# An antibody Fv against a DUF2442 domain, change by change

The binder covers a surface made mostly of loops, edged by a short stretch of helix and a piece of strand. This patch mixes hydrophobic side chains, charged groups and accessible backbone. It belongs to our target, a DUF2442 domain-containing protein from Caldilineaceae.

Target sequence: MLLHVTSVEVLDDFRLYVHFNNGEAGIADLMPELYGEVFEPLRNPDLFRKVYLTSRTIEWPNGADFAPEYLLSLVQNQEQVKA

Starting design: VH: EVQLQQSGPELVQPGASVKISCKTSGYTDSLSYMHWVKQSHGKSLEWIGGILSDGSFTSYKQSFKDKATLTVDKSSSTAYMELNSLTSEDSAVYYCATLGLLYWGQGTLVTVSA VL: DILLTQSPAILSVSPGERVSFSCRASQSVSNKLHWFQQRINGSPRLLIEYASTSLSGIPSRFSGSGSGTDFTLTINSVESEDIADYYCQQRYGLPYTFGSGTKLEIK

This is the structural model for those sequences.
């Protein structure tokens, strides 16, 4: 089964709530990821909130994206931290 | 599943304007980006621009900036493209497409009479 | 603008043959190169995204390869339903651009 994102919701503090086609869902904290050429502009909340779905994952208007597998790892890691 | 239904064919005179609609059916809470693509008779595809489903961001290819205007009506899940000052060079099939160009409308034929 | 050059313009093959479609970019597009099929009177259909990732429901005979500037779409055993135009597209830089297409004909 090829992993893909099925929905995304913007939360506060540069976090997203993400659903996947494997039934998993959770919070991805993206604050630590917002560095470098394409990701640093996402520190602007007005740009961050414009995230949209593509065929497999999420993307922003400036072309930034994440692999679905990486987003899932962030979700899984965040849940372990909360526990 | 997501389906895109475009408005029907247009036969128009030079200098006129036309507004093409693209209605999305299928549920989604998340933002999506609607692309618009031109295909002239027997030619390749040309990206015109795109618009977020909430209307908060629009992008145009420079050559279409004065030709096309993209809008959305969130309440009806319908995106629009208006083409102005039509000439024979605007005669083409126009497509809407979304979710990373995974879902496409059926195309709208615009014919500008000479 | 990033130019995508597809070659050849026409491929004419017999059923069961292996065919390859070439797409060359005027500058690196990393892996942000995608392939579409368009049958006569149909809308484009996304086959391969990010150079090599097949979409759900795409027959396994289709595969993609390449990175940077040189990309290939391959059909390892052509079937009659594969008669179509094939386009590459880059979404690395704005404006997004398509190649000129390759027509596949079946003898």

The structures and outcomes discussed here come from computation and have not been tested by experiment. Binder residues carry H: for the heavy chain or L: for the light chain, and residues without a prefix belong to the target. Numbering runs sequentially along each chain and follows no antibody scheme. Each trial modifies the reference, meaning the best design so far, and is compared with it.

## Trial 1: H:L102V + L:S54D

The H:L102V + L:S54D variant should, by prediction, bind the target far less tightly than the reference. H:L102 in CDR-H3 rests against S55, as does the shorter valine. Position L:54 in CDR-L2 only grazes L2, whether it holds serine or aspartate. These contacts do not explain the loss, and we cannot assign it to either change. Both are dropped.

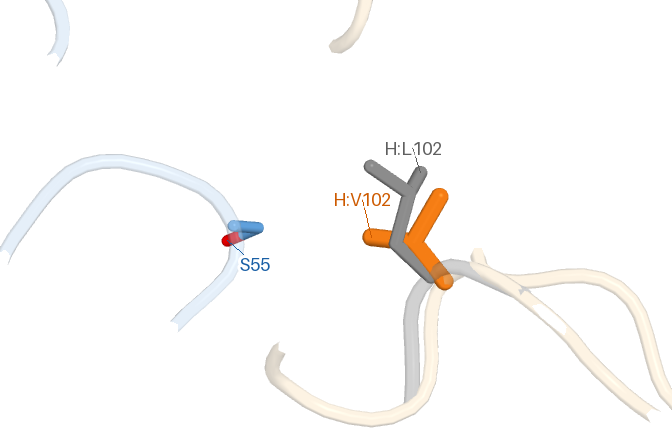
H:L102V beside target S55, with the old side chain in gray, the new one in orange and target residues in blue. Throughout, dashed lines are the polar contacts of just the one model drawn; a bond that most other predictions lack is treated as absent in the text.

## Trial 2: L:E49R

The L:E49R variant shows much poorer predicted binding. L:E49 is a framework residue that hydrogen-bonds to S55 and lies against R56. With arginine here, the model cannot place the binder reliably. A plausible cause is charge reversal, which sets one positive side chain beside another. The glutamate stays.

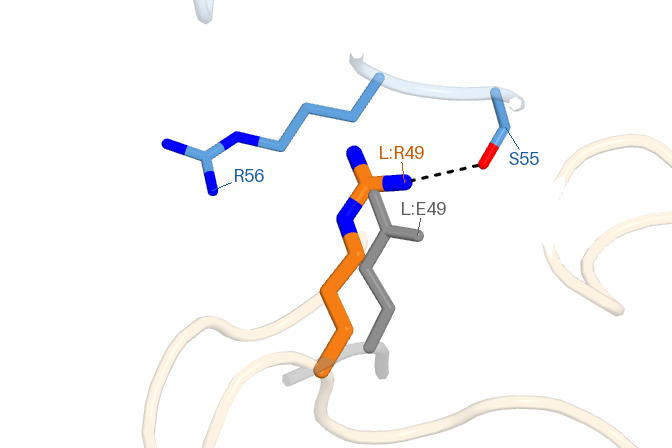
L:E49R with target S55 and R56.

## Trial 3: H:F57D + L:N31D

Assuming the binder acquires H:F57D + L:N31D, the complex is expected to be about as stable as before. H:F57 in CDR-H2 packs against K50 and P61. Aspartate keeps the P61 contact and forms a salt bridge with K50, while H:S56 gains a backbone hydrogen bond to that lysine. Position L:31 in CDR-L1 makes no lasting contact in either form.

Lysine offers both a hydrocarbon stem and a charged tip, so the variant may simply trade one way of holding it for another. The reference is unchanged.

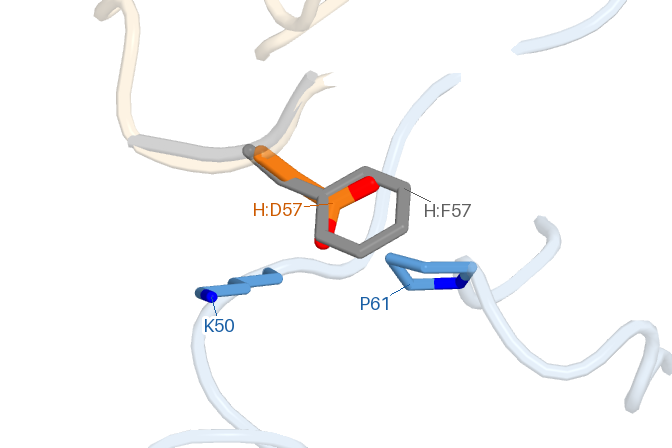
H:F57D with target K50 and P61.

## Trial 4: H:L52Y

In the model, the H:L52Y variant should bind far less tightly than the reference. H:L52 in CDR-H2 sits against K50 and Y52, and with tyrosine in its place no dependable binding pose emerges. The larger, rigid ring may not fit the space that leucine fills. We keep leucine.

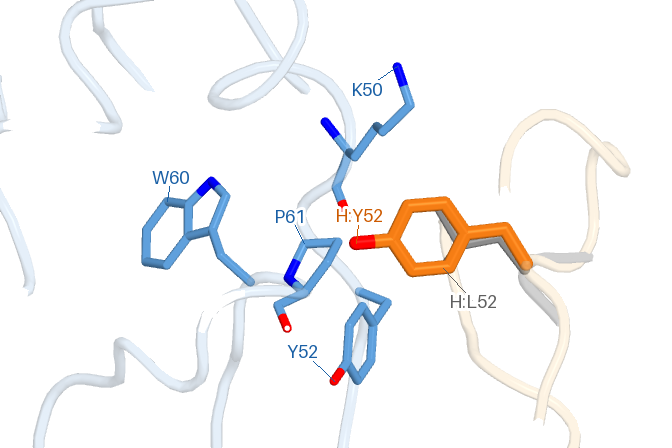
H:L52Y, with the variant laid onto the earlier design's pose, near target K50, Y52, W60 and P61.

## Trial 5: L:T53I

The L:T53I variant shows better predicted binding. L:T53 in CDR-L2 only brushes L2 and R56, whereas isoleucine packs against R56. Both side chains branch at the beta carbon, but isoleucine is longer and has no hydroxyl. It probably offers a better nonpolar surface for the arginine's stem. This variant becomes the reference.

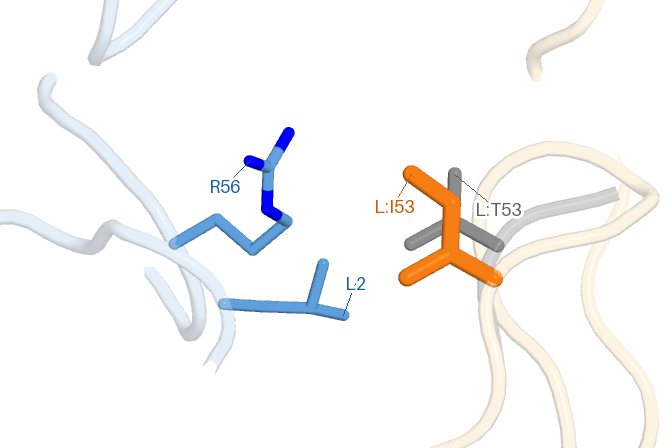
L:T53I with target L2 and R56.

## Trial 6: H:L99W

If the binder acquires H:L99W, the modelled complex will be much less stable. H:L99 in CDR-H3 packs against L53 and T54, and its backbone hydrogen-bonds to the backbone of S55. Tryptophan keeps the packing but loses that bond. Elsewhere, H:L31 loses contact with V51 and L:Y50 gains a hydrogen bond to D65.

A side chain can disturb its own backbone: the bulky indole probably pushes the loop out of position. Leucine is retained.

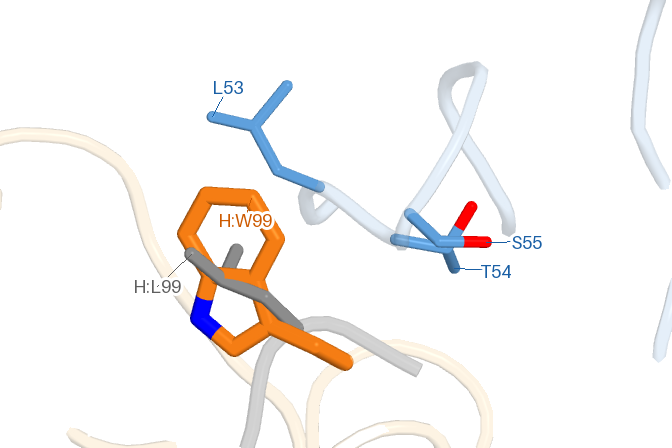
H:L99W with target L53, T54 and S55.

## Trial 7: H:S32T

The H:S32T variant is predicted to bind about as well as the reference. In CDR-H1, serine and threonine alike make only glancing contact with Y52 and L53. The added methyl group appears to find room but little to hold. The reference stays as it is.

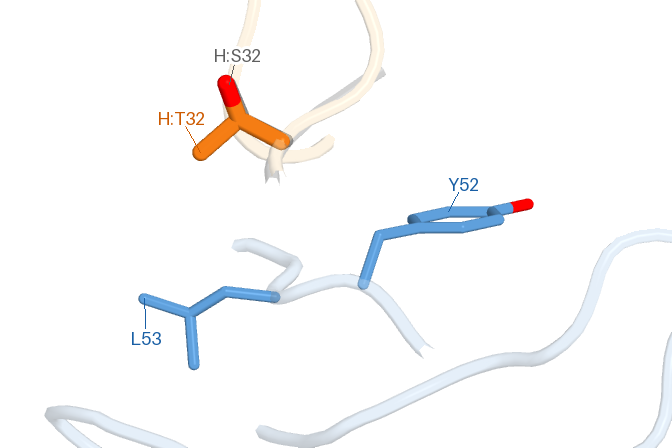
H:S32T with target Y52 and L53.

## Trial 8: H:S56E

The H:S56E variant shows poorer computed binding. H:S56 in CDR-H2 scarcely reaches K50. Glutamate packs against it, but no salt bridge appears, and H:F57 loses its own contact with that lysine. The new side chain may displace a useful neighbour without pairing its charge. The change is dropped.

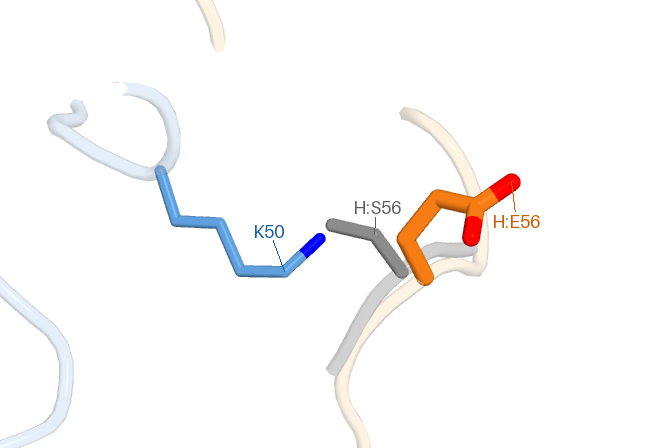
H:S56E beside target K50.

## Trial 9: H:S30K + L:Y50L

With H:S30K + L:Y50L, the complex is expected to be much less stable. H:S30 in CDR-H1 hydrogen-bonds to the backbone of V8 and packs against L53, while L:Y50 in CDR-L2 lightly touches D65. The variant has no reliable pose. A long lysine would struggle to reproduce serine's short-range bond, but the trial does not separate that from the loss of the tyrosine. Neither change is kept.

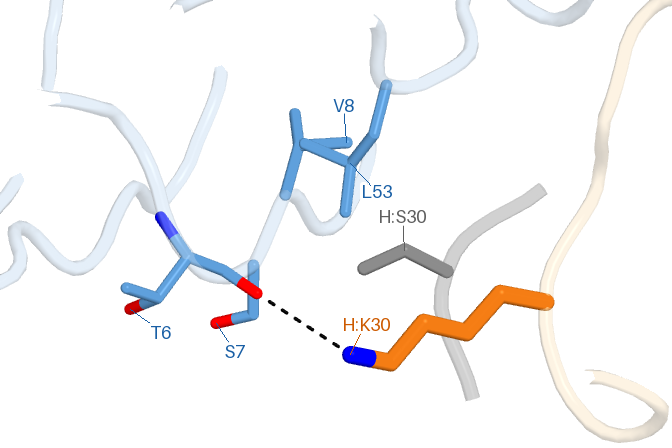
H:S30K with target T6, S7, V8 and L53.

## Trial 10: L:E49W

The L:E49W variant should bind far less tightly than the reference, according to the model. Tryptophan gives up glutamate's hydrogen bond to S55 and packs against R56, A67 and P68. The binder shifts, so that H:L31 leaves K50 and V51, and L:I53 leaves R56. The new packing seems a poor exchange for a polar anchor and the original pose. We keep L:E49.

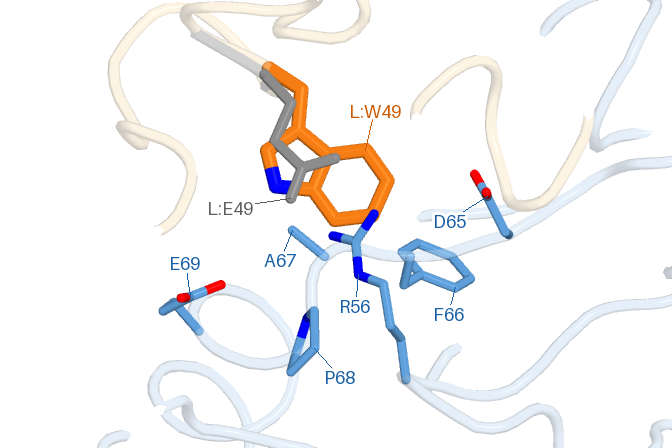
L:E49W, with the old binder laid onto the new pose, near target R56, D65, F66, A67, P68 and E69.

## Trial 11: H:L52Y + H:L102I

The H:L52Y + H:L102I variant shows much poorer predicted binding. The tyrosine still packs against K50 and Y52 and adds hydrogen bonds to the backbone of R49 and V51. Isoleucine, like leucine, rests on S55, and H:S56 gains a hydrogen bond to K50.

However, the pose shifts. The bond from H:S30 to V8, the backbone bond from H:L99 to S55 and the packing of H:L31 on K50 all disappear. Trial 4 makes the tyrosine a suspect, though isoleucine may contribute. Both changes are dropped.

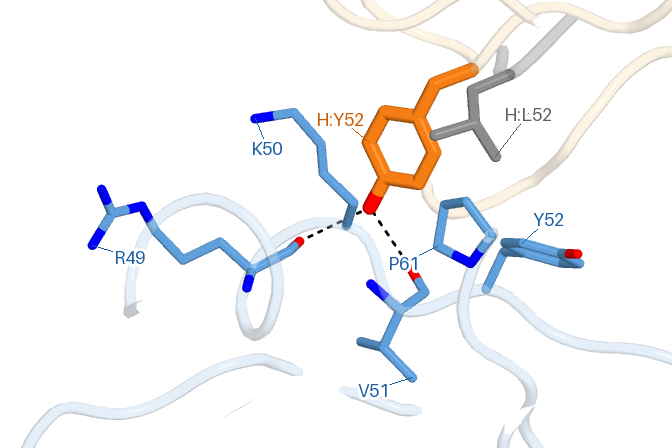
H:L52Y with target R49, K50, V51, Y52 and P61.

## Trial 12: L:E49Q

Assuming the binder acquires L:E49Q, the predicted complex will be much less stable. Glutamine has nearly the shape of glutamate and keeps the hydrogen bond to S55, but it is neutral and no longer packs against R56. Taken with the arginine and tryptophan variants, this suggests that a negative charge near R56 matters, even though no salt bridge is seen. Glutamate remains.

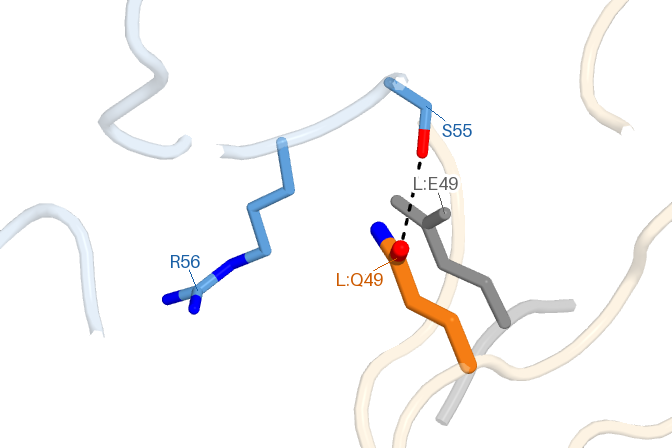
L:E49Q with target S55 and R56.

## Trial 13: H:S30N + H:L31N

The H:S30N + H:L31N variant is expected to bind far less tightly than the reference. At H:30, asparagine loses serine's contacts with V8 and L53. At H:31, also in CDR-H1, it keeps the backbone bond to L53 but touches V8 in place of leucine's partners K50, V51 and Y52.

L:Y50 gains a hydrogen bond to D65 and L:R91 a salt bridge with E59. These apparently cannot offset the weakened CDR-H1 contacts, although each change's share is unknown. Neither is carried forward.

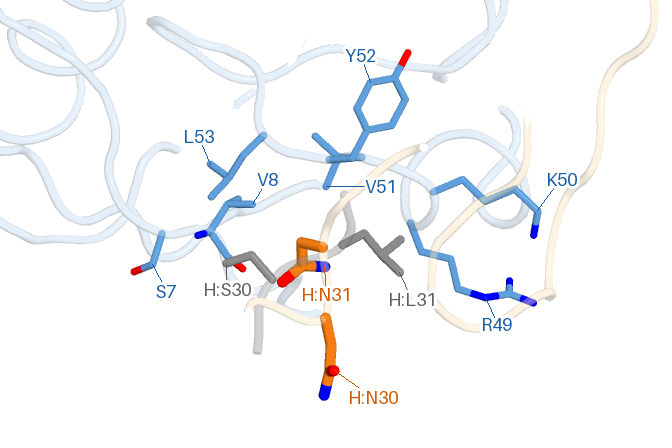
H:S30N + H:L31N with target S7, V8 and the stretch from R49 to L53.

## Trial 14: H:L102I

The H:L102I variant shows poorer modelled binding. Isoleucine still rests against S55, but H:L99 in the same loop loses contact with T54. Branching next to the backbone may subtly reshape CDR-H3, an idea that also fits the valine in trial 1. Leucine stays.

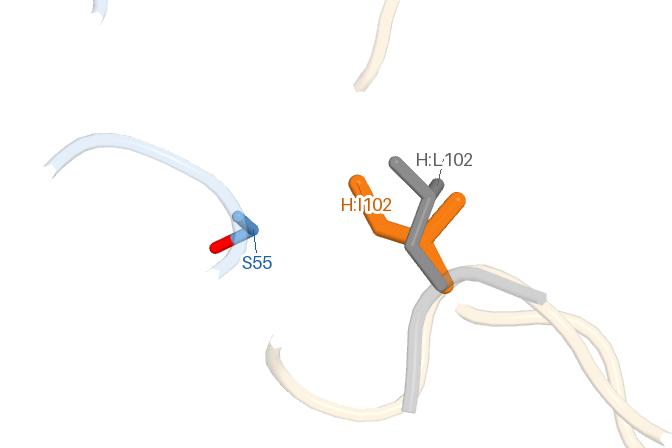
H:L102I beside target S55.

## Trial 15: H:S32T + H:Y33K

If the binder acquires H:S32T + H:Y33K, the complex is predicted to be more stable. Position H:32 still only skims Y52 and L53, and lysine at H:33 in CDR-H1 packs against Y52 as tyrosine does. Because H:S32T alone makes little difference to this same reference in trial 7, the gain probably comes from H:Y33K, alone or in concert with threonine.

Lysine can lay its stem along an aromatic ring, but the contacts do not reveal why it does better here. Both changes enter the reference.

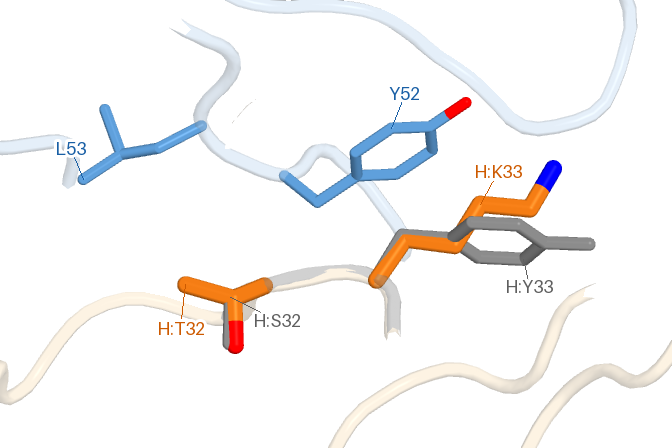
H:S32T + H:Y33K with target Y52 and L53.

## Trial 16: L:Y50W

By prediction, the L:Y50W variant should bind about as well as the reference. L:Y50 now packs against R56, whereas tryptophan makes only light contact with R56, T57 and D65. The position seems to accept either ring, with no benefit from the larger one. Tyrosine is retained.

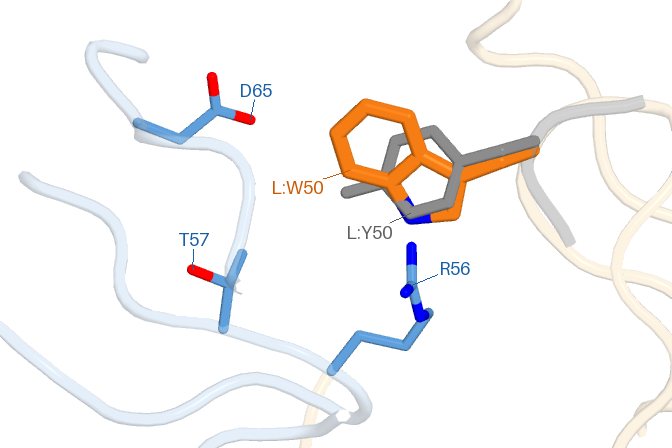
L:Y50W with target R56, T57 and D65.

## Trial 17: H:L52F + H:G100S

The H:L52F + H:G100S variant shows much poorer computed binding. Phenylalanine keeps the packing against K50 and Y52, and serine at H:100 in CDR-H3 just grazes T54 and S55, as glycine does. Elsewhere, H:L31 loses V51 and L:K32 loses a salt bridge with D65.

A ring at H:52 may again be too bulky, or serine may restrict a loop that relies on glycine's flexibility. The trial cannot distinguish these, and both changes are dropped.

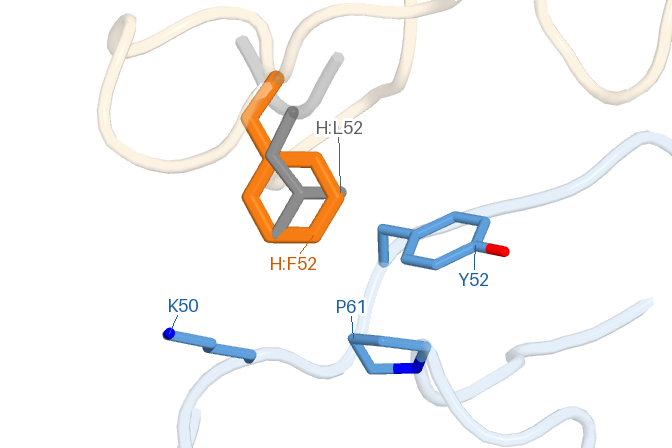
H:L52F with target K50, Y52 and P61.

## Trial 18: H:L31F

With H:L31F, the complex is expected to be much less stable. Phenylalanine keeps leucine's packing against V51 and Y52 and the backbone bond to L53, but loses K50. H:T32 gains a hydrogen bond to the backbone of L53, while H:S30 loses both V8 and L53. The ring probably nudges CDR-H1 enough to dislodge the serine. Leucine is kept.

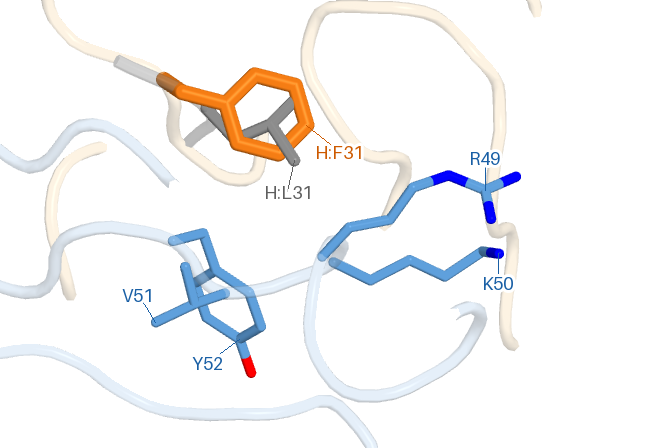
H:L31F with target R49, K50, V51 and Y52.

## The final design

The best design overall is the reference from trial 15, which carries L:T53I + H:S32T + H:Y33K. It is predicted to bind far better than the starting design, and its interface is modelled with confidence.

Final design: VH: EVQLQQSGPELVQPGASVKISCKTSGYTDSLTKMHWVKQSHGKSLEWIGGILSDGSFTSYKQSFKDKATLTVDKSSSTAYMELNSLTSEDSAVYYCATLGLLYWGQGTLVTVSA VL: DILLTQSPAILSVSPGERVSFSCRASQSVSNKLHWFQQRINGSPRLLIEYASISLSGIPSRFSGSGSGTDFTLTINSVESEDIADYYCQQRYGLPYTFGSGTKLEIK

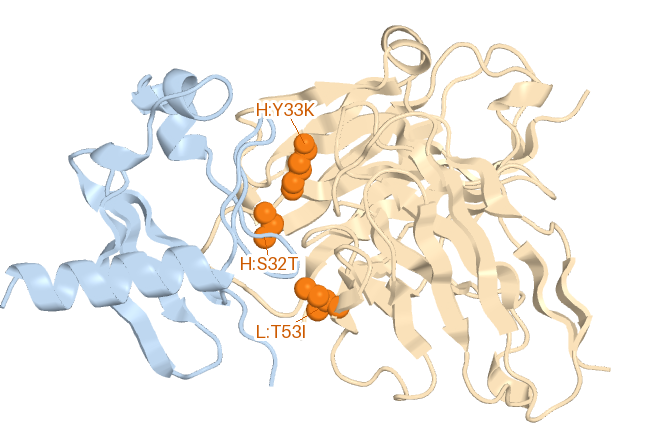
The whole final complex, with the target in pale blue, the binder in pale orange and the side chains that differ from the start as orange spheres.

## What this target wants from a binder

The predictions favor a close fit along K50 to R56. Leucines at H:31 and H:52 cover K50 and Y52, while those at H:99 and H:102 meet the stretch from L53 to S55. Backbone bonds from H:L31 to L53 and from H:L99 to S55 hold this arrangement, and the small H:S30 reaches the backbone of V8. At H:33, lysine is favored against Y52, as tested alongside H:T32.

Around R56, the predictions favor a negative glutamate at L:49, which also bonds to S55, and a nonpolar isoleucine at L:53. Either tyrosine or tryptophan serves at L:50. In the final design, L:K32 also pairs with D65 and L:Y96 hydrogen-bonds to E59, though neither position is varied here. Positions H:32 and H:57 appear to allow some latitude.

The predictions argue against aromatic rings at H:31, H:52 and H:99, beta-branched residues at H:102, glutamate at H:56 and loss of the charge at L:49. Larger residues at H:30 also look risky, though they are tried only in combination. On this surface, a new contact tends to count for little if it displaces the ones that hold the binder in position.